# Designing a minibinder for a YgjP-like metallopeptidase domain

A tryptophan sits in a loop of this target, at a site that also takes in an arginine-bearing strand and several helices. The target is a YgjP-like metallopeptidase domain-containing protein from Pseudomonadota, and the binder has 63 residues. All structures and outcomes here are model predictions, untested by experiment.

Target: MGLFQTISEVRRRTARPLPETLAVEIDRRIVPVRLRVNARARRLTLRLPIGTDSPVVTVPPRVNEAAVRAFLHEHRAWLAERMARRPQPVPFRAGETVPFRGTPHLIHHDGRMRGGVRAEIGEDGVARLVVSGDPLALPRRVSTFLRREAEAAINHAVRRDTAALGVAAKAVRIRDTTSRWGSCTSDGILSFSWRVVLAPPFVLDYLVAHEVAHLVEMNHSPAFWRLVARLHPEARQGRLWLKQHGPLLHAIGPRDA

Starting binder: MIEILKEKGYLPDPPDYDDDNDGEIAQEWFENKDYLFFVSFYFEEDGEEWEFSKIEYKVKKKK

Structure prediction before any mutation:
Amino acid sequence: MGLFQTISEVRRRTARPLPETLAVEIDRRIVPVRLRVNARARRLTLRLPIGTDSPVVTVPPRVNEAAVRAFLHEHRAWLAERMARRPQPVPFRAGETVPFRGTPHLIHHDGRMRGGVRAEIGEDGVARLVVSGDPLALPRRVSTFLRREAEAAINHAVRRDTAALGVAAKAVRIRDTTSRWGSCTSDGILSFSWRVVLAPPFVLDYLVAHEVAHLVEMNHSPAFWRLVARLHPEARQGRLWLKQHGPLLHAIGPRDA
Amino acid sequence: MIEILKEKGYLPDPPDYDDDNDGEIAQEWFENKDYLFFVSFYFEEDGEEWEFSKIEYKVKKKK
């Protein structure tokens, strides 16, 4: 493109700043699109974060509102398709089915006033999360159970994988958010969404291996992927599973505000 | 082909986001004296990694 100017090379300022949100009609709905101006950006970007119905546009400096509207109009079919395929929310409620370790579990209140939450397979072969106690506390009790199960599984896998690589994490944190499955800070803090416990064990193992490998390799180089594959040979299958099923897991239970 | 385009600097790297996303479109706008070119790069998030999937372009004649 040696004969062309880029958007970032257009030196134009609007008479007023861009709004924080821009309303766009998609499938007869008015959808608020969040605008983020980024001084380092060269390109208009459009993305749809998992866990929200609000698309985000990153706007390079000196790009005006008209250009942003044209960009959104051009790609509204892309947005509509992705928004239409979003899974419906699944609250923690008796009668709902949620995955646990990759297997559908029916949430069932057993009518007892004492007890907690347990996972079991009934005599009918149906996997259940059986909840006792105050029925009004059921959503909180299911959340607490799943967080505790996530903590146990994640901590076990982190200990295994850090030992295998001869490294240590500074801390391991379990988060209530759905904005990211896991992360590793530059100083070695690992964080994971509790929702990873809803996925099959091999997916959880992949996610932990991925973040533990960042303690050794900060970027996604071939060396990084060799570490992940050494820790978890089904890494590609884990990645593909998350791509296909991740949005469903995000729709389960309480969501970030 | 994707590796060659990346090596030549034609593919953008996606920004590092704090959240997981259901895809990304990045668009550059180019022009010469006669034409406007809009090039859209499509990325899909594959678990924890962004992967490039396609390029689309549109050309409009200038007045």

Each mutant is compared with the parent, the best design so far. Edited residues belong to the binder, and the partners they touch belong to the target.

## The binder's acidic loop and strands

N21Y replaces a loop asparagine that hydrogen-bonds to Arg47 and packs against Arg47, Leu48 and Pro49. E45N changes a strand 2 glutamate that grazes Lys243. Is this mutant an improvement over the parent?

Prediction: Yes, an improvement, and it becomes the parent. Tyr21 keeps only the Arg47 contacts, Asn45 brushes Ser179, and the binder's Asp19 and Asp20 gain hydrogen bonds to Ser179 and Thr178. The acidic loop may be better seated, though neither edit is isolated.

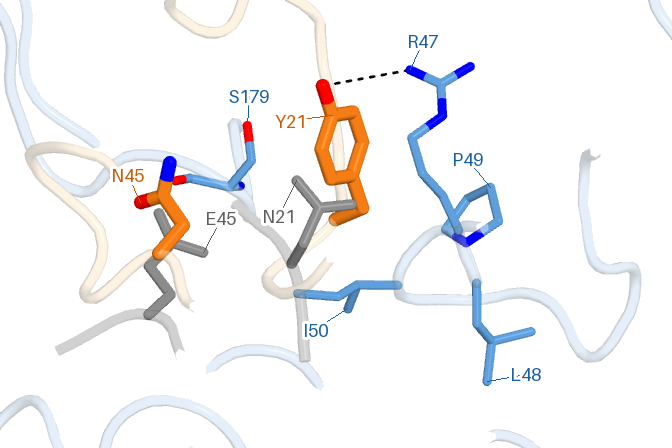
N21Y and E45N near the target's Arg47 and Ser179, with old side chains gray, new ones orange and target residues blue. Dashes in these pictures mark polar contacts in a single prediction; some don't hold up in repeat predictions, and the text doesn't count them.

Y17D removes a loop tyrosine lying against Arg175 and Ser191. On strands 1 and 2, Q27L replaces a glutamine touching Leu44, Phe71 and Glu74, and S40D a serine hydrogen-bonded to His75. Is this a stronger or a weaker candidate?

Prediction: Stronger, it seems, and all three edits carry forward. In a shifted pose, Asp17 pairs with Arg36, Leu27 nestles against Leu3, Leu44 and Phe71, and Asp40 holds His75 despite the like charge of nearby Glu74. Added charge pairing and nonpolar packing may both contribute.

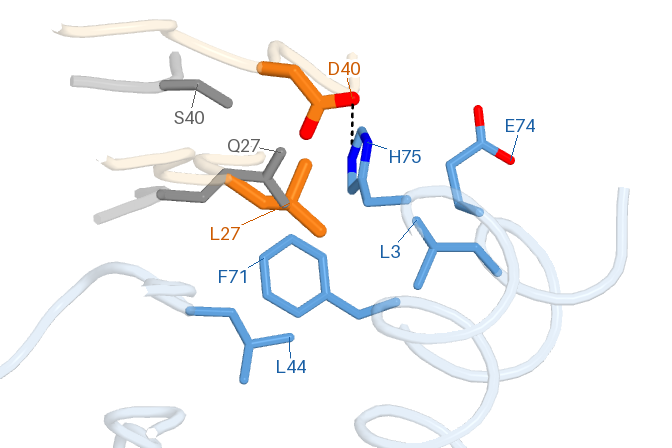
Q27L and S40D beside the target's Leu3, Leu44, Phe71, Glu74 and His75.

D18E lengthens a loop aspartate paired with Arg180, and D40M replaces the aspartate on His75. True or false: this mutant would outperform the parent.

Prediction: False, it would underperform. Glu18 trades the salt bridge for a backbone hydrogen bond to Ser179, while Met40 packs against Phe4 and His75 without hydrogen bonding. The lost polar contacts may outweigh the new packing.

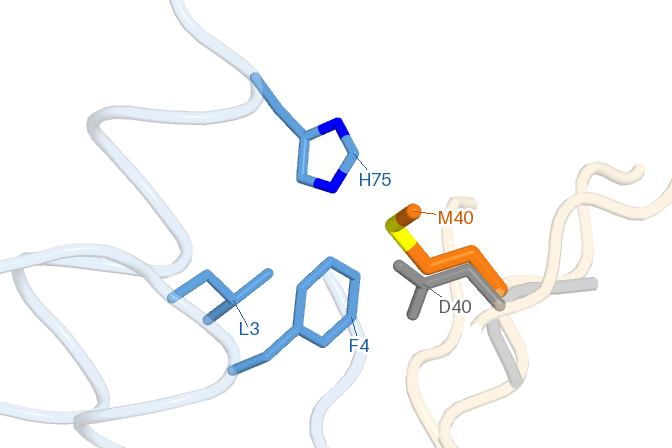
D40M near the target's Leu3, Phe4 and His75, with the old binder overlaid on the new pose.

D22K reverses a loop charge paired with Arg82 and Arg86, and E31R a strand 1 charge paired with Arg11. F38K replaces a strand 2 phenylalanine resting on Phe4 and Ile7. Would this mutant be preferred over the parent?

Prediction: No, the parent is expected to bind far better. The pose moves, with Lys22 touching Leu48 and Ile50, Arg31 touching Gln5 and Val10, and Lys38 pairing with Glu74. Positive charges probably suit this arginine-rich surface poorly, and the aromatic packing is lost too.

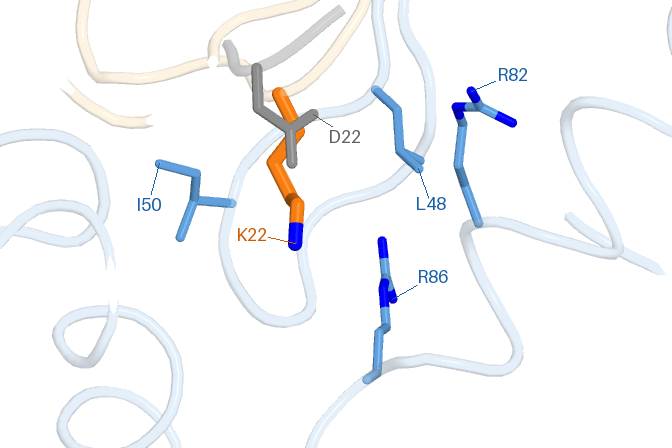
D22K among the target's Leu48, Ile50, Arg82 and Arg86.

## The turn between strands 2 and 3, and other positions

E48L replaces a turn glutamate that forms a salt bridge with Arg239. F52L changes a strand 3 residue with no lasting target contact. Does this mutant improve on the parent?

Prediction: Yes, it does, and both edits are kept. Leu48 of the binder settles against the target's Trp181, Tyr206, Leu207 and His210, while Leu52 stays out of contact. Filling this largely nonpolar pocket is the likely gain, although an indirect effect of F52L remains possible.

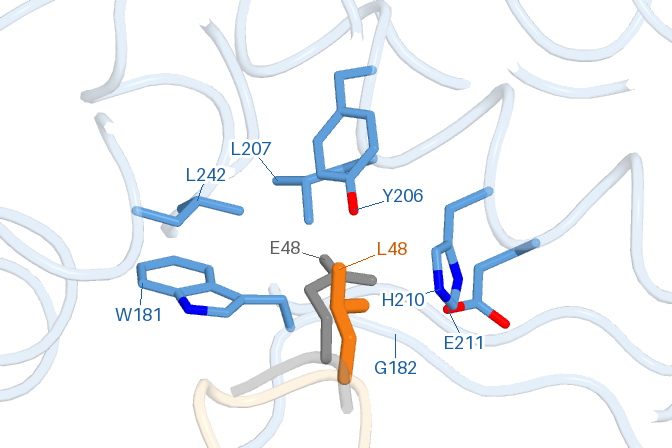
E48L by the target's Trp181, Tyr206, Leu207 and His210, with the old binder overlaid on the new pose.

A26V enlarges a strand 1 alanine lying on Arg43. E49H replaces a turn glutamate that hydrogen-bonds to His220 and pairs with Arg239. Stronger candidate, or weaker?

Prediction: Much weaker, it seems. Val26 still meets Arg43, but His49 finds no steady partner. The pose shifts, taking the binder's Asp17 from Arg180 to Arg47 and its Asp18 to His210. Loss of the glutamate's anchoring is a plausible cause.

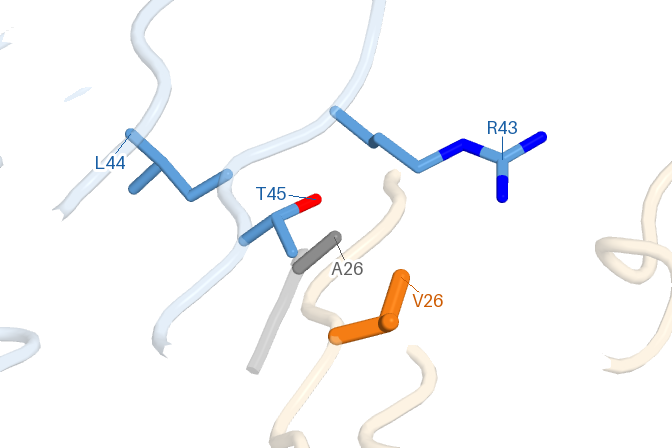
A26V beside the target's Arg43, Leu44 and Thr45.

L36I alters a strand 2 leucine that just reaches Arg11, and E49H again replaces the partner of His220 and Arg239. True or false: this mutant would beat the parent.

Prediction: False, it would fall far behind. Ile36 gains packing on Ile7, but His49 is again unengaged and the acidic loop moves in much the same way. Suspicion falls on the shared edit.

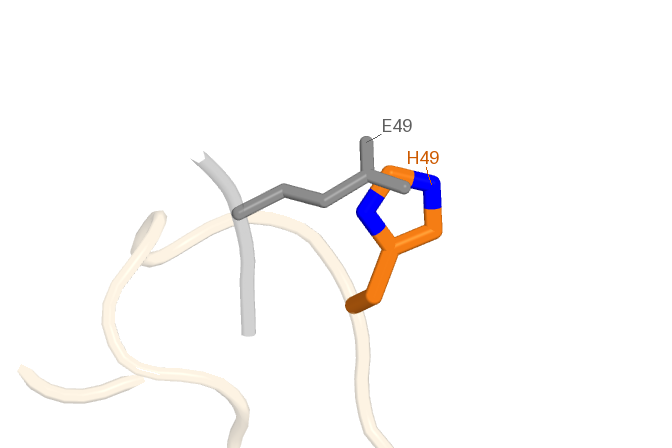
E49H with the old binder overlaid on the new pose and no target residue close enough to draw.

F30Y adds a hydroxyl to a strand 1 residue without a steady partner, and E49H once more removes the glutamate at His220 and Arg239. Would this mutant be preferred?

Prediction: No, the parent should bind far better. Neither new side chain holds the target, and the shift recurs. Three different companions give the same result, strongly suggesting that position 49 needs a negative charge that histidine cannot supply.

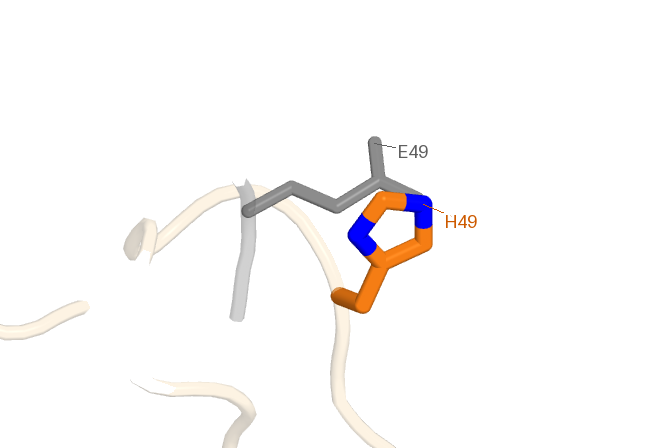
E49H in the F30Y mutant, with the old binder overlaid on the new pose and no target residue near enough to show.

D13S replaces a loop aspartate that pairs with Arg42 and makes a backbone hydrogen bond to Arg43. E51Y replaces the strand 3 partner of Lys243. Is this an improvement?

Prediction: No, a large step backward. Ser13 keeps only the backbone bond, Tyr51 has no stable contact, and the pose shifts. Either lost salt bridge could be responsible. The acidic loop rearranges as it does with E49H, so that movement is not specific to one edit.

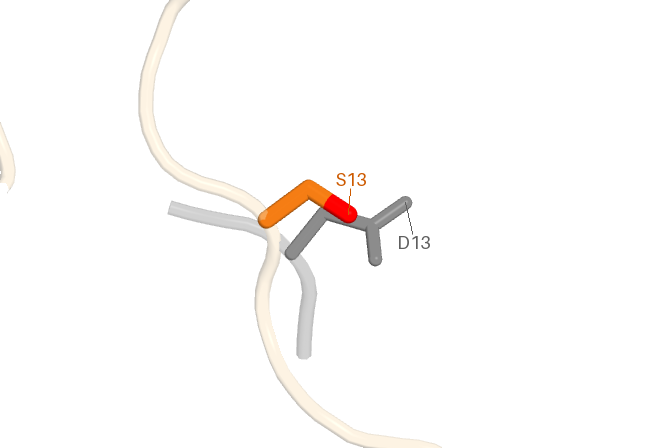
D13S with the old binder overlaid on the new pose and no target residue within drawing range.

E44D shortens a strand 2 glutamate paired with Arg82 and Arg85. L48Q replaces the leucine in the Trp181 pocket. Is this candidate stronger or weaker?

Prediction: Far weaker, it seems. No reliable pose emerges, so there are no new contacts to interpret. A shorter acid might miss the arginines, and a polar amide might suit the pocket poorly.

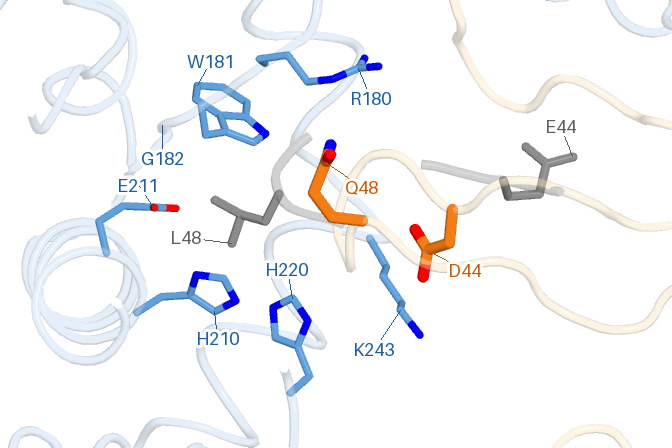
L48Q and E44D laid onto the parent's pose, with the target's Trp181, His210 and His220 drawn.

D16W replaces a loop aspartate paired with Arg47, A26L enlarges the alanine on Arg43, and L48H changes the pocket leucine. True or false: this mutant would outperform the parent.

Prediction: False, it would underperform. Trp16 only skims Arg180, while Leu26 packs against Arg43 and Thr45. His48 retains Tyr206, Leu207 and His210 but loses Trp181. A poorer pocket fit and the missing salt bridge may both count.

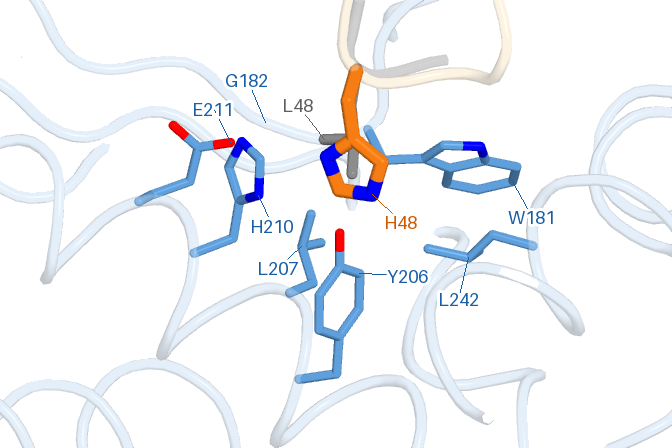
L48H among the target's Trp181, Tyr206, Leu207 and His210.

D16N neutralizes the aspartate on Arg47. G47D adds a side chain to a turn glycine whose backbone bonds to that of Trp181. Would this mutant be favored?

Prediction: No, the parent is expected to bind better. Asn16 and Asp47 merely brush Arg180 and Lys243, respectively. The binder's Asp17 and Asp19 take over the target's Arg47, but the backbone bond from position 47 is gone. Glycine may allow a turn shape that aspartate resists.

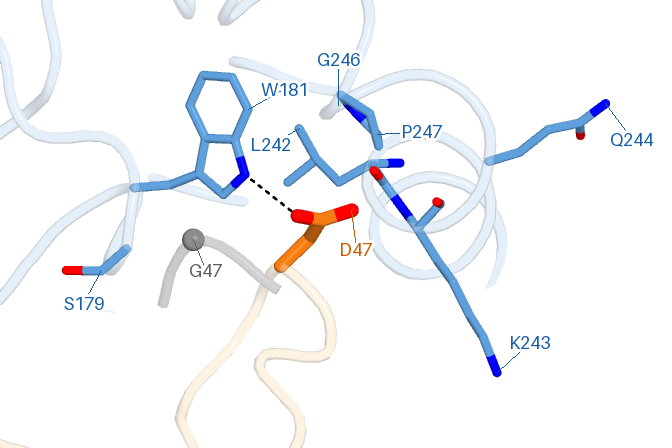
G47D near the target's Ser179, Trp181 and Lys243.

## The paired strands and surrounding arginines

D18S changes an aspartate with a backbone hydrogen bond to Arg180. E24D shortens a strand 1 glutamate paired with Arg43 and Arg47, and E44A removes the partner of Arg82 and Arg85. Is this an improvement?

Prediction: No, a step backward. Ser18 and Ala44 lose steady contact, and Asp24 only grazes Thr45, Leu46 and Trp78. Keeping the charge at position 24 apparently does not preserve its salt bridges without glutamate's reach.

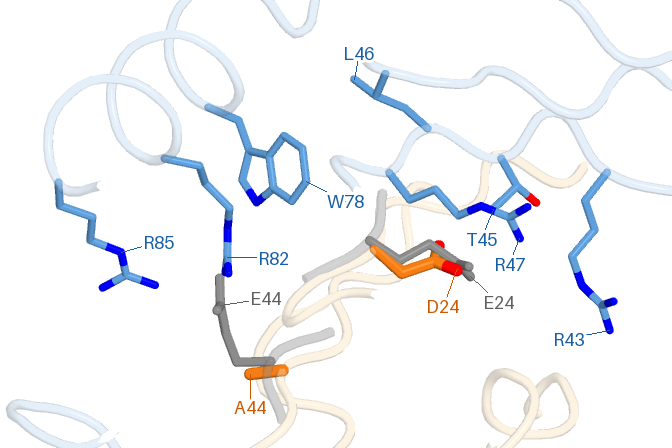
E24D and E44A with the target's Arg43, Arg47, Arg82 and Arg85.

E24K reverses the charge between Arg43 and Arg47, and E28S replaces another strand 1 partner of Arg43. Stronger or weaker?

Prediction: Weaker, it seems. Lys24 keeps only packing on Thr45, and Ser28 offers Arg43 a hydrogen bond in place of a salt bridge. Reduced charge complementarity is the likely cost.

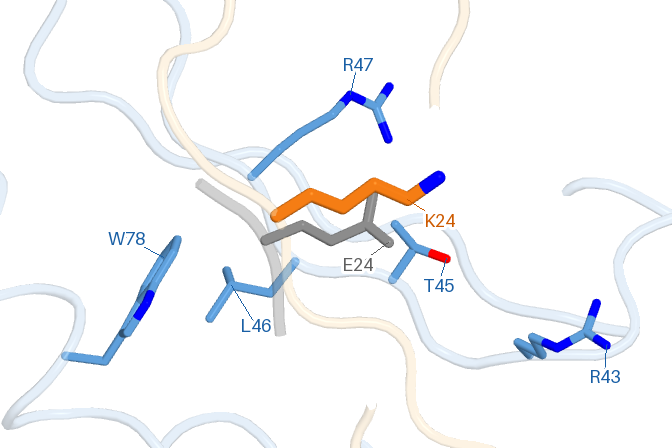
E24K beside the target's Arg43, Thr45 and Arg47.

Y21N replaces the tyrosine touching Arg47 and Arg180. L27E puts an acid where leucine packs against Leu3, Ile7, Leu44 and Phe71, and L48E puts one at the Trp181 pocket position. True or false: this mutant would surpass the parent.

Prediction: False, it would do far worse. In a shifted pose, Asn21 still lies on Arg47, Glu27 keeps only Phe71 and its backbone bond to Leu44, and Glu48 disengages. Charges probably fit both nonpolar sites badly.

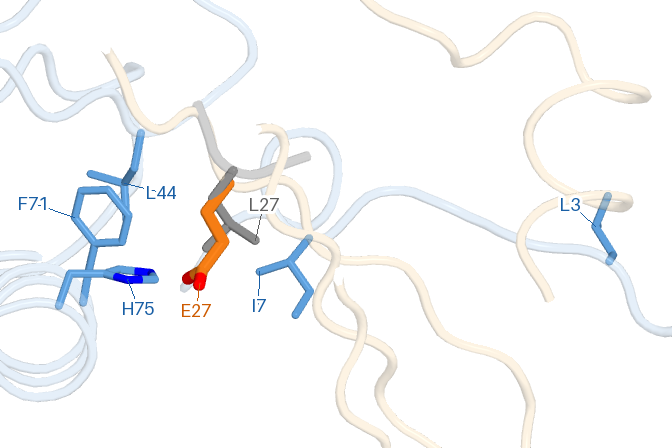
L27E near the target's Leu3, Ile7, Leu44 and Phe71.

Y21D replaces the same tyrosine on Arg47, and L27Q the same leucine by Phe71. Would this mutant be preferred?

Prediction: No, the two should bind about equally, and the parent stays. Asp21 forms a salt bridge with Arg47, while Gln27 keeps Phe71 and the backbone bond to Leu44. Either the new bridge offsets the lost packing, or both positions are fairly tolerant.

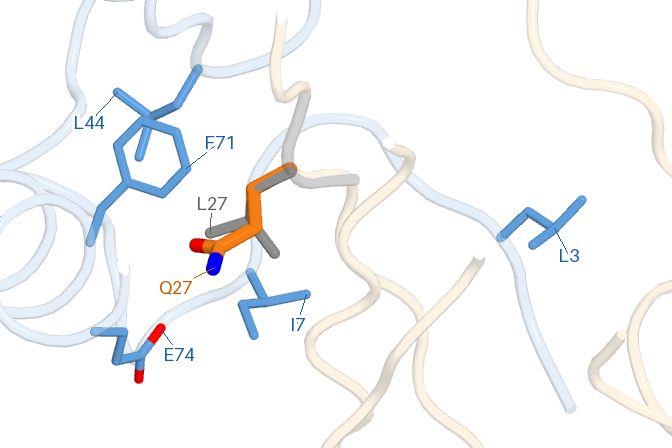
L27Q beside the target's Leu3, Ile7, Leu44 and Phe71.

D13E lengthens the aspartate paired with Arg42, and E44Y replaces the glutamate paired with Arg82 and Arg85. Is this mutant an improvement?

Prediction: No, a large step backward. Glu13 keeps only its backbone bond to Arg43, Tyr44 has no steady partner, and the pose shifts. The lost salt bridges probably matter. As with D13S, losing Arg42 accompanies a large drop, though neither edit at position 13 stands alone.

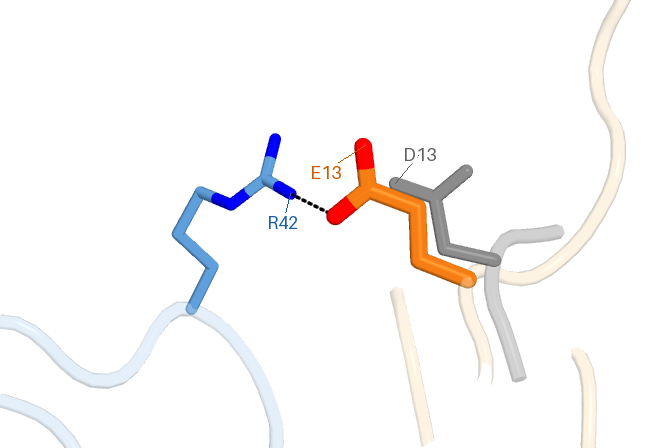
D13E near the target's Arg42, with the old binder overlaid on the new pose.

## What this target wants

The best design is the parent made by E48L and F52L, which also carries Y17D, N21Y, Q27L, S40D and E45N. It is predicted to bind far better than the start, with a confidently modelled interface.

Final binder: MIEILKEKGYLPDPPDDDDDYDGEIALEWFENKDYLFFVDFYFENDGLEWELSKIEYKVKKKK

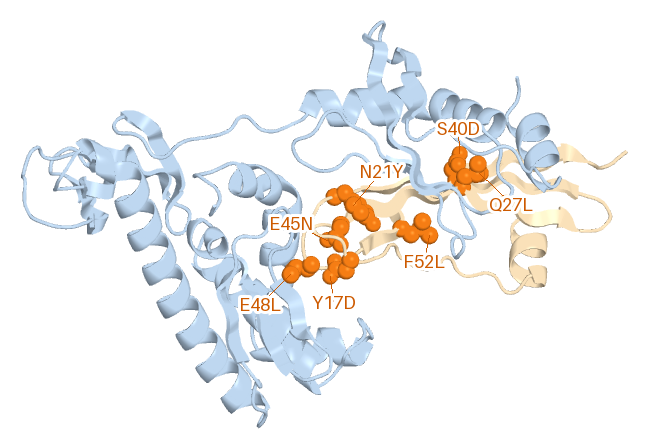
The final complex, with the target pale blue, the binder pale orange and side chains that differ from the start as orange spheres.

The predictions favor a binder whose strand 1 pairs, through the backbones of Ile25 and Leu27, with the target's Leu46 and Leu44. Nonpolar side chains there and at binder position 38 cover the neighboring helices, although glutamine at 27 is tolerated alongside Asp21. In the binder's turn, they favor glycine at 47, leucine at 48 for the Trp181 pocket, and glutamate at 49 for His220 and Arg239. Position 49 has the clearest support, since most other edits appear only in combinations that are hard to separate.

Around these anchors, the predictions favor acids of the right length: aspartate at binder positions 13, 16 and 22 and glutamate at 24, 28, 31, 44 and 51, facing the target's arginines and Lys243. They argue against reversing or removing those charges, swapping aspartate and glutamate casually, and placing polar or charged side chains at position 48.